# Editing a minibinder against XerD

The target was the integrase/recombinase XerD from Clostridium beijerinckii.

Target sequence: MRKGEKVGKVQFNTTDKKQKPYDEVLEEYCELCKRRGLAEITIKGYRYSTRYFKKFNENTMINRNTILDYIKYLQDNNFKWTTINSYIRKLTPVLNYGFEMGYYPKVKVQYVKGQKEAKEIYTQEELSKLLEKPKAKDFVTIRNWTMTWVFASTGIRRTELINLKVSNVNLLERTLLLNTTKNKNARYVPISSSLYDALCEYIELRNGKNSDYLFPTIYNTKMSTSTINKELQIYNLSKGVLRSSIHAYRHTFITNAVNSNVNILLLKKITGHSSTTTLSGYYNAKINDTLDIIDTIAPKNNKRHSKFTKIK

Starting binder sequence: EDLTDEEQAAIAREFAREFDRLMRRSRANGGGDAENSPEYQELLSAFQSFVADVELIRELRERRERRRRRRR

All structures and binding effects here were computed, and only experiments could confirm them.

## 1. A34->G/L43->F/R58->D

Binder A34 grazed target Y219, L43 grazed target I41 and T42, and R58 lay against target L242 while hydrogen-bonding to the G240 backbone. Owing to these edits, the predicted complex weakened sharply. The mutant had no reliable placement, so contacts could not reveal which edit hurt.

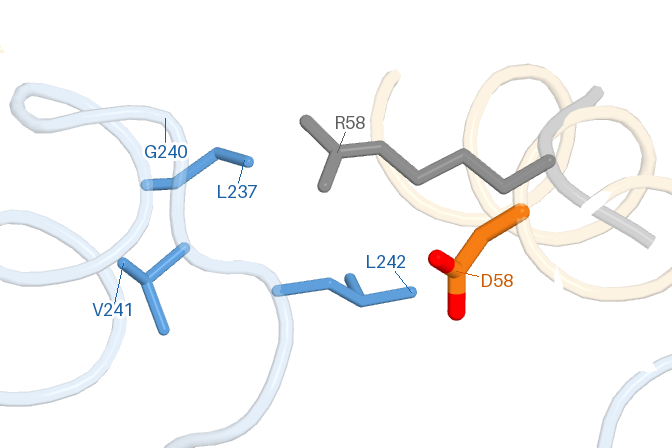
R58->D laid onto the parent's pose near target G240 and L242, with the old side chain gray, the new one orange and target residues blue. In every panel, a dashed line is a polar contact in that particular model; only those that persist from model to model count as bonds in the text.

## 2. E35->R/E39->D/S45->F

Binder loop residue E35 hydrogen-bonded to target T227, E39 had no lasting contact, and S45 brushed target K90. Once the edits were introduced, modelled binding fell steeply. R35 bonded to target S224 and T227, and F45 met target Y46 and P93, but binder Y40 lost its hydrogen bond to target K230. The reversed charge or the bulky ring may have cost more than the new contacts offered.

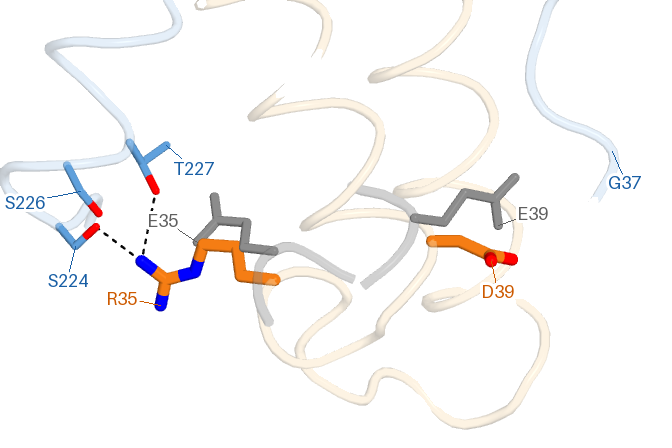
E35->R/E39->D with target G37, S224 and T227.

## 3. A12->I/E42->K

Binder A12, in helix 1, sat against target L237 and S238. E42, in helix 2, formed a salt bridge with target R36 and touched L38. The predicted consequence for binding was a large loss, and no dependable pose emerged. Lysine could repel R36 and isoleucine could crowd a snug site, but neither was tested alone.

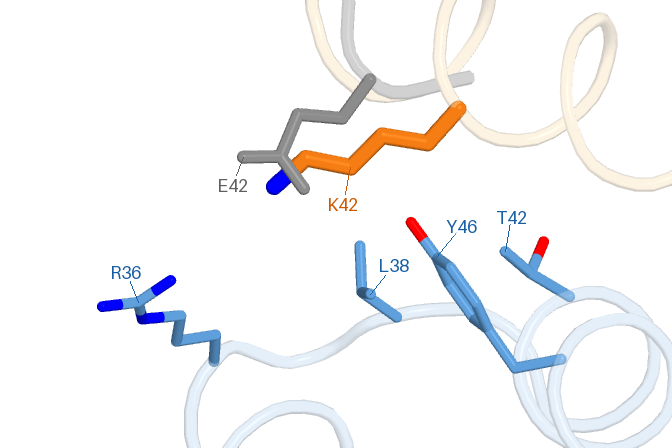
E42->K with target R36, L38 and Y46.

## 4. E55->N

Binder E55, in helix 2, rested on target L242. This edit alone made the computed complex much weaker. Asparagine hardly reached L242, and contacts with target S238 and I218 disappeared, although others formed. Its shorter reach and poorer fit to a helix may both have mattered.

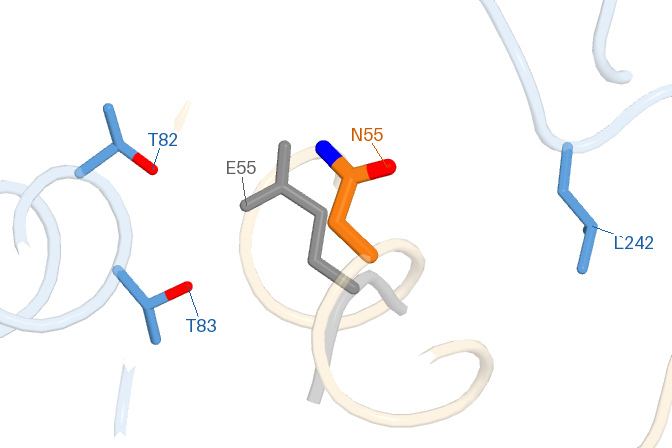
E55->N with target T82, T83 and L242.

## 5. S49->A

Binder S49, in helix 2, leaned on target K90. Once alanine was introduced, the predicted interaction strengthened, and this mutant replaced the starting design as the parent. A49 kept K90 and added the target's own S49, while binder L3 and I11 reached target Y48. Alanine favors helices and has no hydroxyl needing a partner, which probably suited this spot.

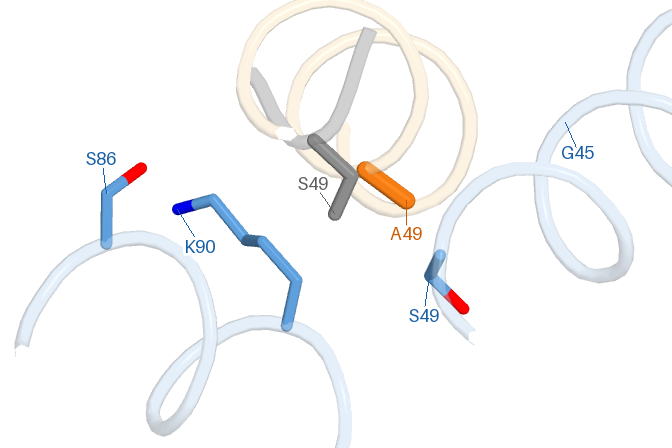
Binder S49->A with target G45, S49, S86 and K90.

## 6. A49->V/E59->R

Binder A49 touched target S49 and K90. E59 lay along target F79 and K80, hydrogen-bonding to the K80 backbone and T83. The result was a loss in expected binding. V49 added target Y87, while R59 traded the old partners for the target N78 backbone. Branched valine may have strained the helix, or a positive charge may have been unwelcome near K80.

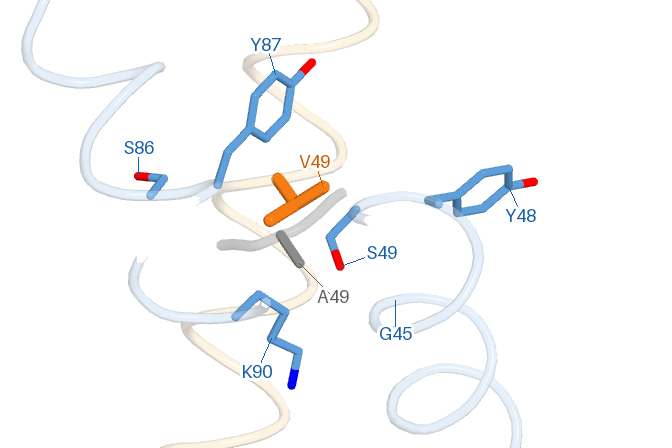
A49->V with target S49, Y87 and K90.

## 7. D53->G

Binder D53, in helix 2, touched target Y48 and formed a salt bridge with target R51. Owing to the edit, the modelled complex weakened. Glycine only skimmed target Y48, Y87 and K90. The missing charge pair and a more flexible helix were both plausible causes.

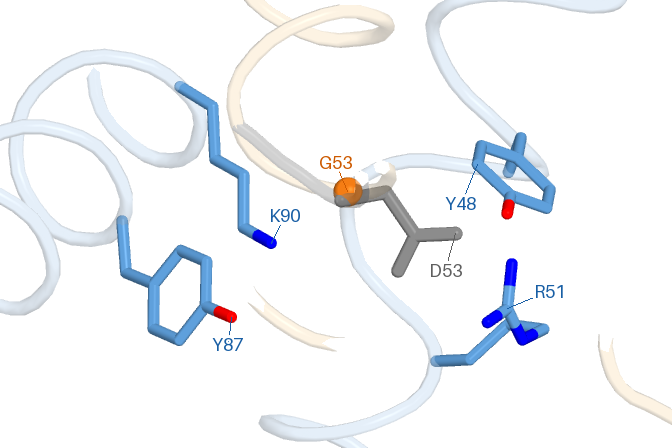
D53->G with target Y48, R51, Y87 and K90.

## 8. F15->M/E42->D

Binder F15 covered target I41, while E42 paired with target R36 and hydrogen-bonded to target Y29 and Y46. With both edits in place, predicted binding declined. M15 moved to target T42, and D42 kept the salt bridge but lost the tyrosine bonds. Position 42 may need glutamate's length as well as its charge, though losing the ring at 15 could also explain the decline.

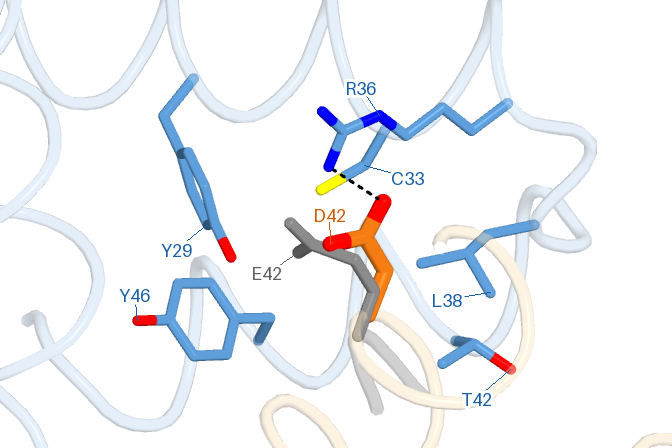
E42->D with target Y29, R36 and Y46.

## 9. Q8->I/L60->I

Binder Q8, in helix 1, scarcely met target L237, and L60, in helix 2, rested on target F79. The consequence was a gain in computed binding, and both edits joined S49->A in the parent. I8 nestled against target L237 and L242, and I60 reached target Y52 as well as F79. Binder R58 also gained a salt bridge to target E120. Better coverage of either hydrophobic patch probably helped.

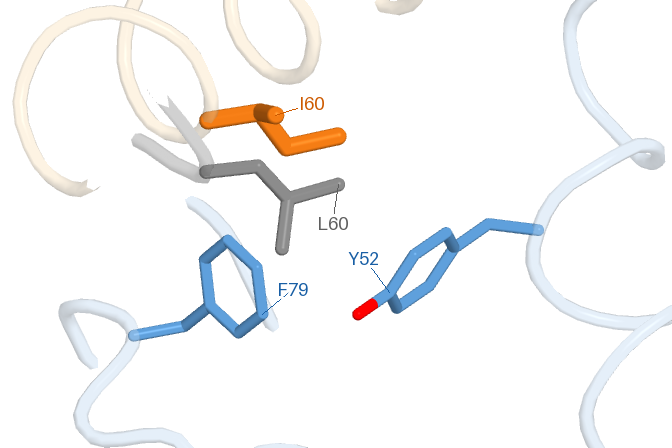
L60->I with target Y52 and F79.

## 10. M23->I/R24->L

In binder helix 1, M23 touched target I218 and Y219, its backbone hydrogen-bonding to the latter, while R24 had no regular partner. After these edits, the predicted complex was about as strong as before, so the parent stayed. I23 still touched both residues and L24 remained unengaged. Hydrogen bonds to Y219 were lost, suggesting some tolerance here.

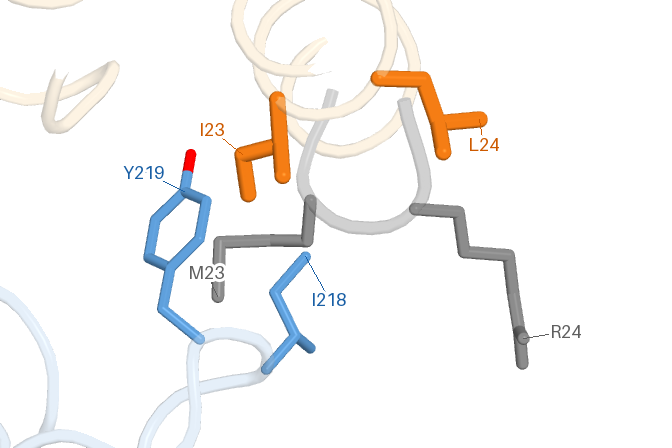
M23->I/R24->L with target I218 and Y219.

## 11. E35->G

Binder E35 linked the loop to target T227 through a hydrogen bond. Once glycine replaced it, the modelled interaction weakened. G35 made no persistent contact, although binder D33 and A34 engaged target Y219. The glutamate likely tethered a loop that glycine left looser.

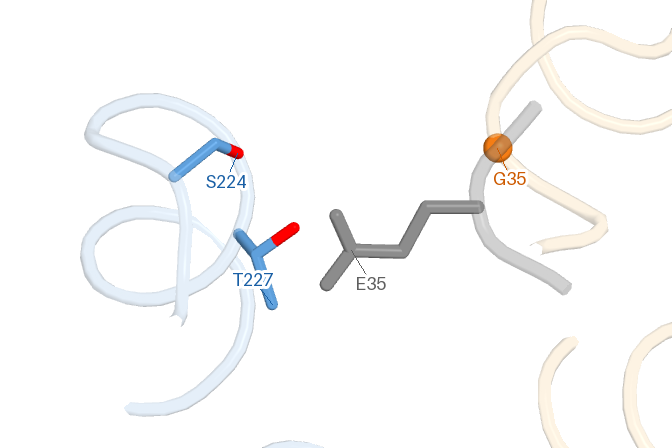
E35->G with target S224 and T227.

## 12. F50->S/R63->E

In binder helix 2, F50 pressed on target L237, while R63 lay against target N77 and F79 and bonded to the N77 backbone. The effect on predicted binding was a heavy loss, and the mutant could not be placed with confidence. Removing a large hydrophobic ring was a plausible cause, but so was the charge reversal.

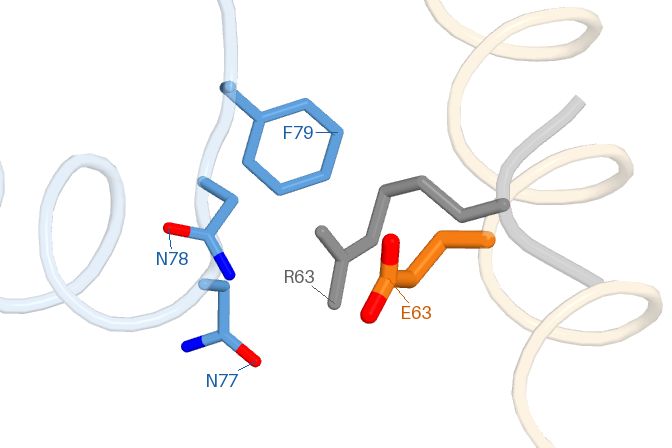
R63->E laid onto the parent's pose near target N77, N78 and F79.

## 13. E14->L/S26->L

In binder helix 1, E14 touched target I41 and S26 hydrogen-bonded to target Y219. Owing to the two leucines, the computed complex weakened greatly. The binder shifted, neither leucine held a contact, and interactions with target Y48, S238 and I218 were lost. Adding hydrophobic side chains may have favored a poorer orientation.

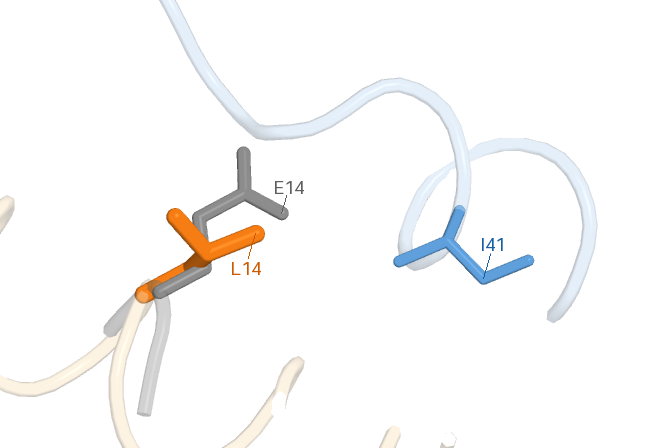
E14->L with target I41.

## 14. A46->V/L56->H/I57->Q

Along binder helix 2, A46 touched target T42, L56 sat among target Y52, F79 and Y87, and I57 brushed target L242. Once the edits were made, the predicted interaction strengthened, and all three were kept. V46 added target G45 and K90, H56 retained only F79, and Q57 grazed target Y48. Binder D53 gained hydrogen bonds to target Y48 and Y87. Fuller packing at 46 or a better-seated D53 could explain the gain, but no edit could be credited alone.

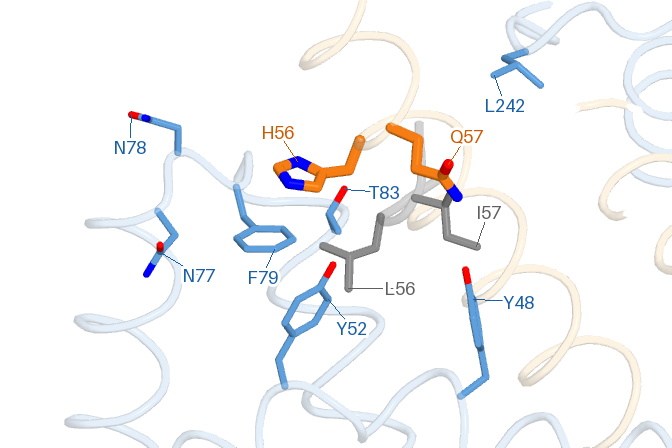
L56->H/I57->Q with target Y48, Y52, F79 and L242.

## 15. E14->D/F19->A/E35->T

Binder E14 contacted target I41, F19 lay on target K230, and E35 hydrogen-bonded to target S224 and T227. The outcome was a large loss in expected binding, with no trustworthy pose. Each edit shortened a contacting side chain, so lost reach was a reasonable guess at the cause.

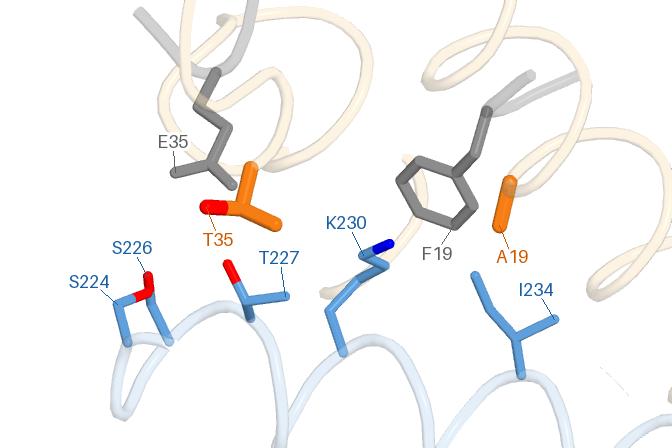
E35->T/F19->A with target S224, T227 and K230.

## What XerD wants from a binder

The best design was mutant 14, carrying Q8->I/A46->V/S49->A/L56->H/I57->Q/L60->I. It had a confidently modelled interface and was predicted to bind far better than the start.

Final binder sequence: EDLTDEEIAAIAREFAREFDRLMRRSRANGGGDAENSPEYQELLSVFQAFVADVEHQREIRERRERRRRRRR

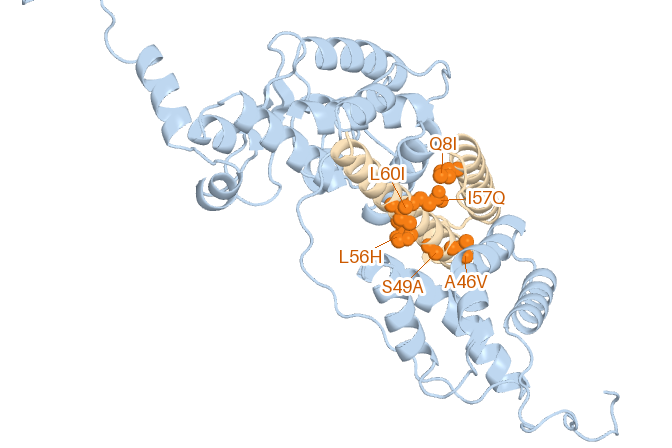
The final complex, with the target pale blue, the binder pale orange and side chains that differ from the start as orange spheres.

The predictions favor hydrophobic side chains over target I234, L237 and L242, supplied by binder I8, A12, F47, F50 and V54. Binder F15 and F19 extend that surface to target I41 and K230. The best design also has compact nonpolar residues at 46 and 49, though only alanine at 49 was shown to help by itself.

Around this surface, the predictions favor well-placed acids on the binder: E35 for target S224 and T227, E42 for target R36 and Y46, and D53 for target R51, Y48 and Y87. They also prefer glutamate to asparagine at binder position 55.

The clearest edits to avoid are glycine at 35 or 53 and asparagine at 55, each of which lowered predicted binding alone. Combined edits argue more tentatively against reversing the binder's interface charges, replacing its contacting phenylalanines, changing E14, or adding bulk at 12 or 49.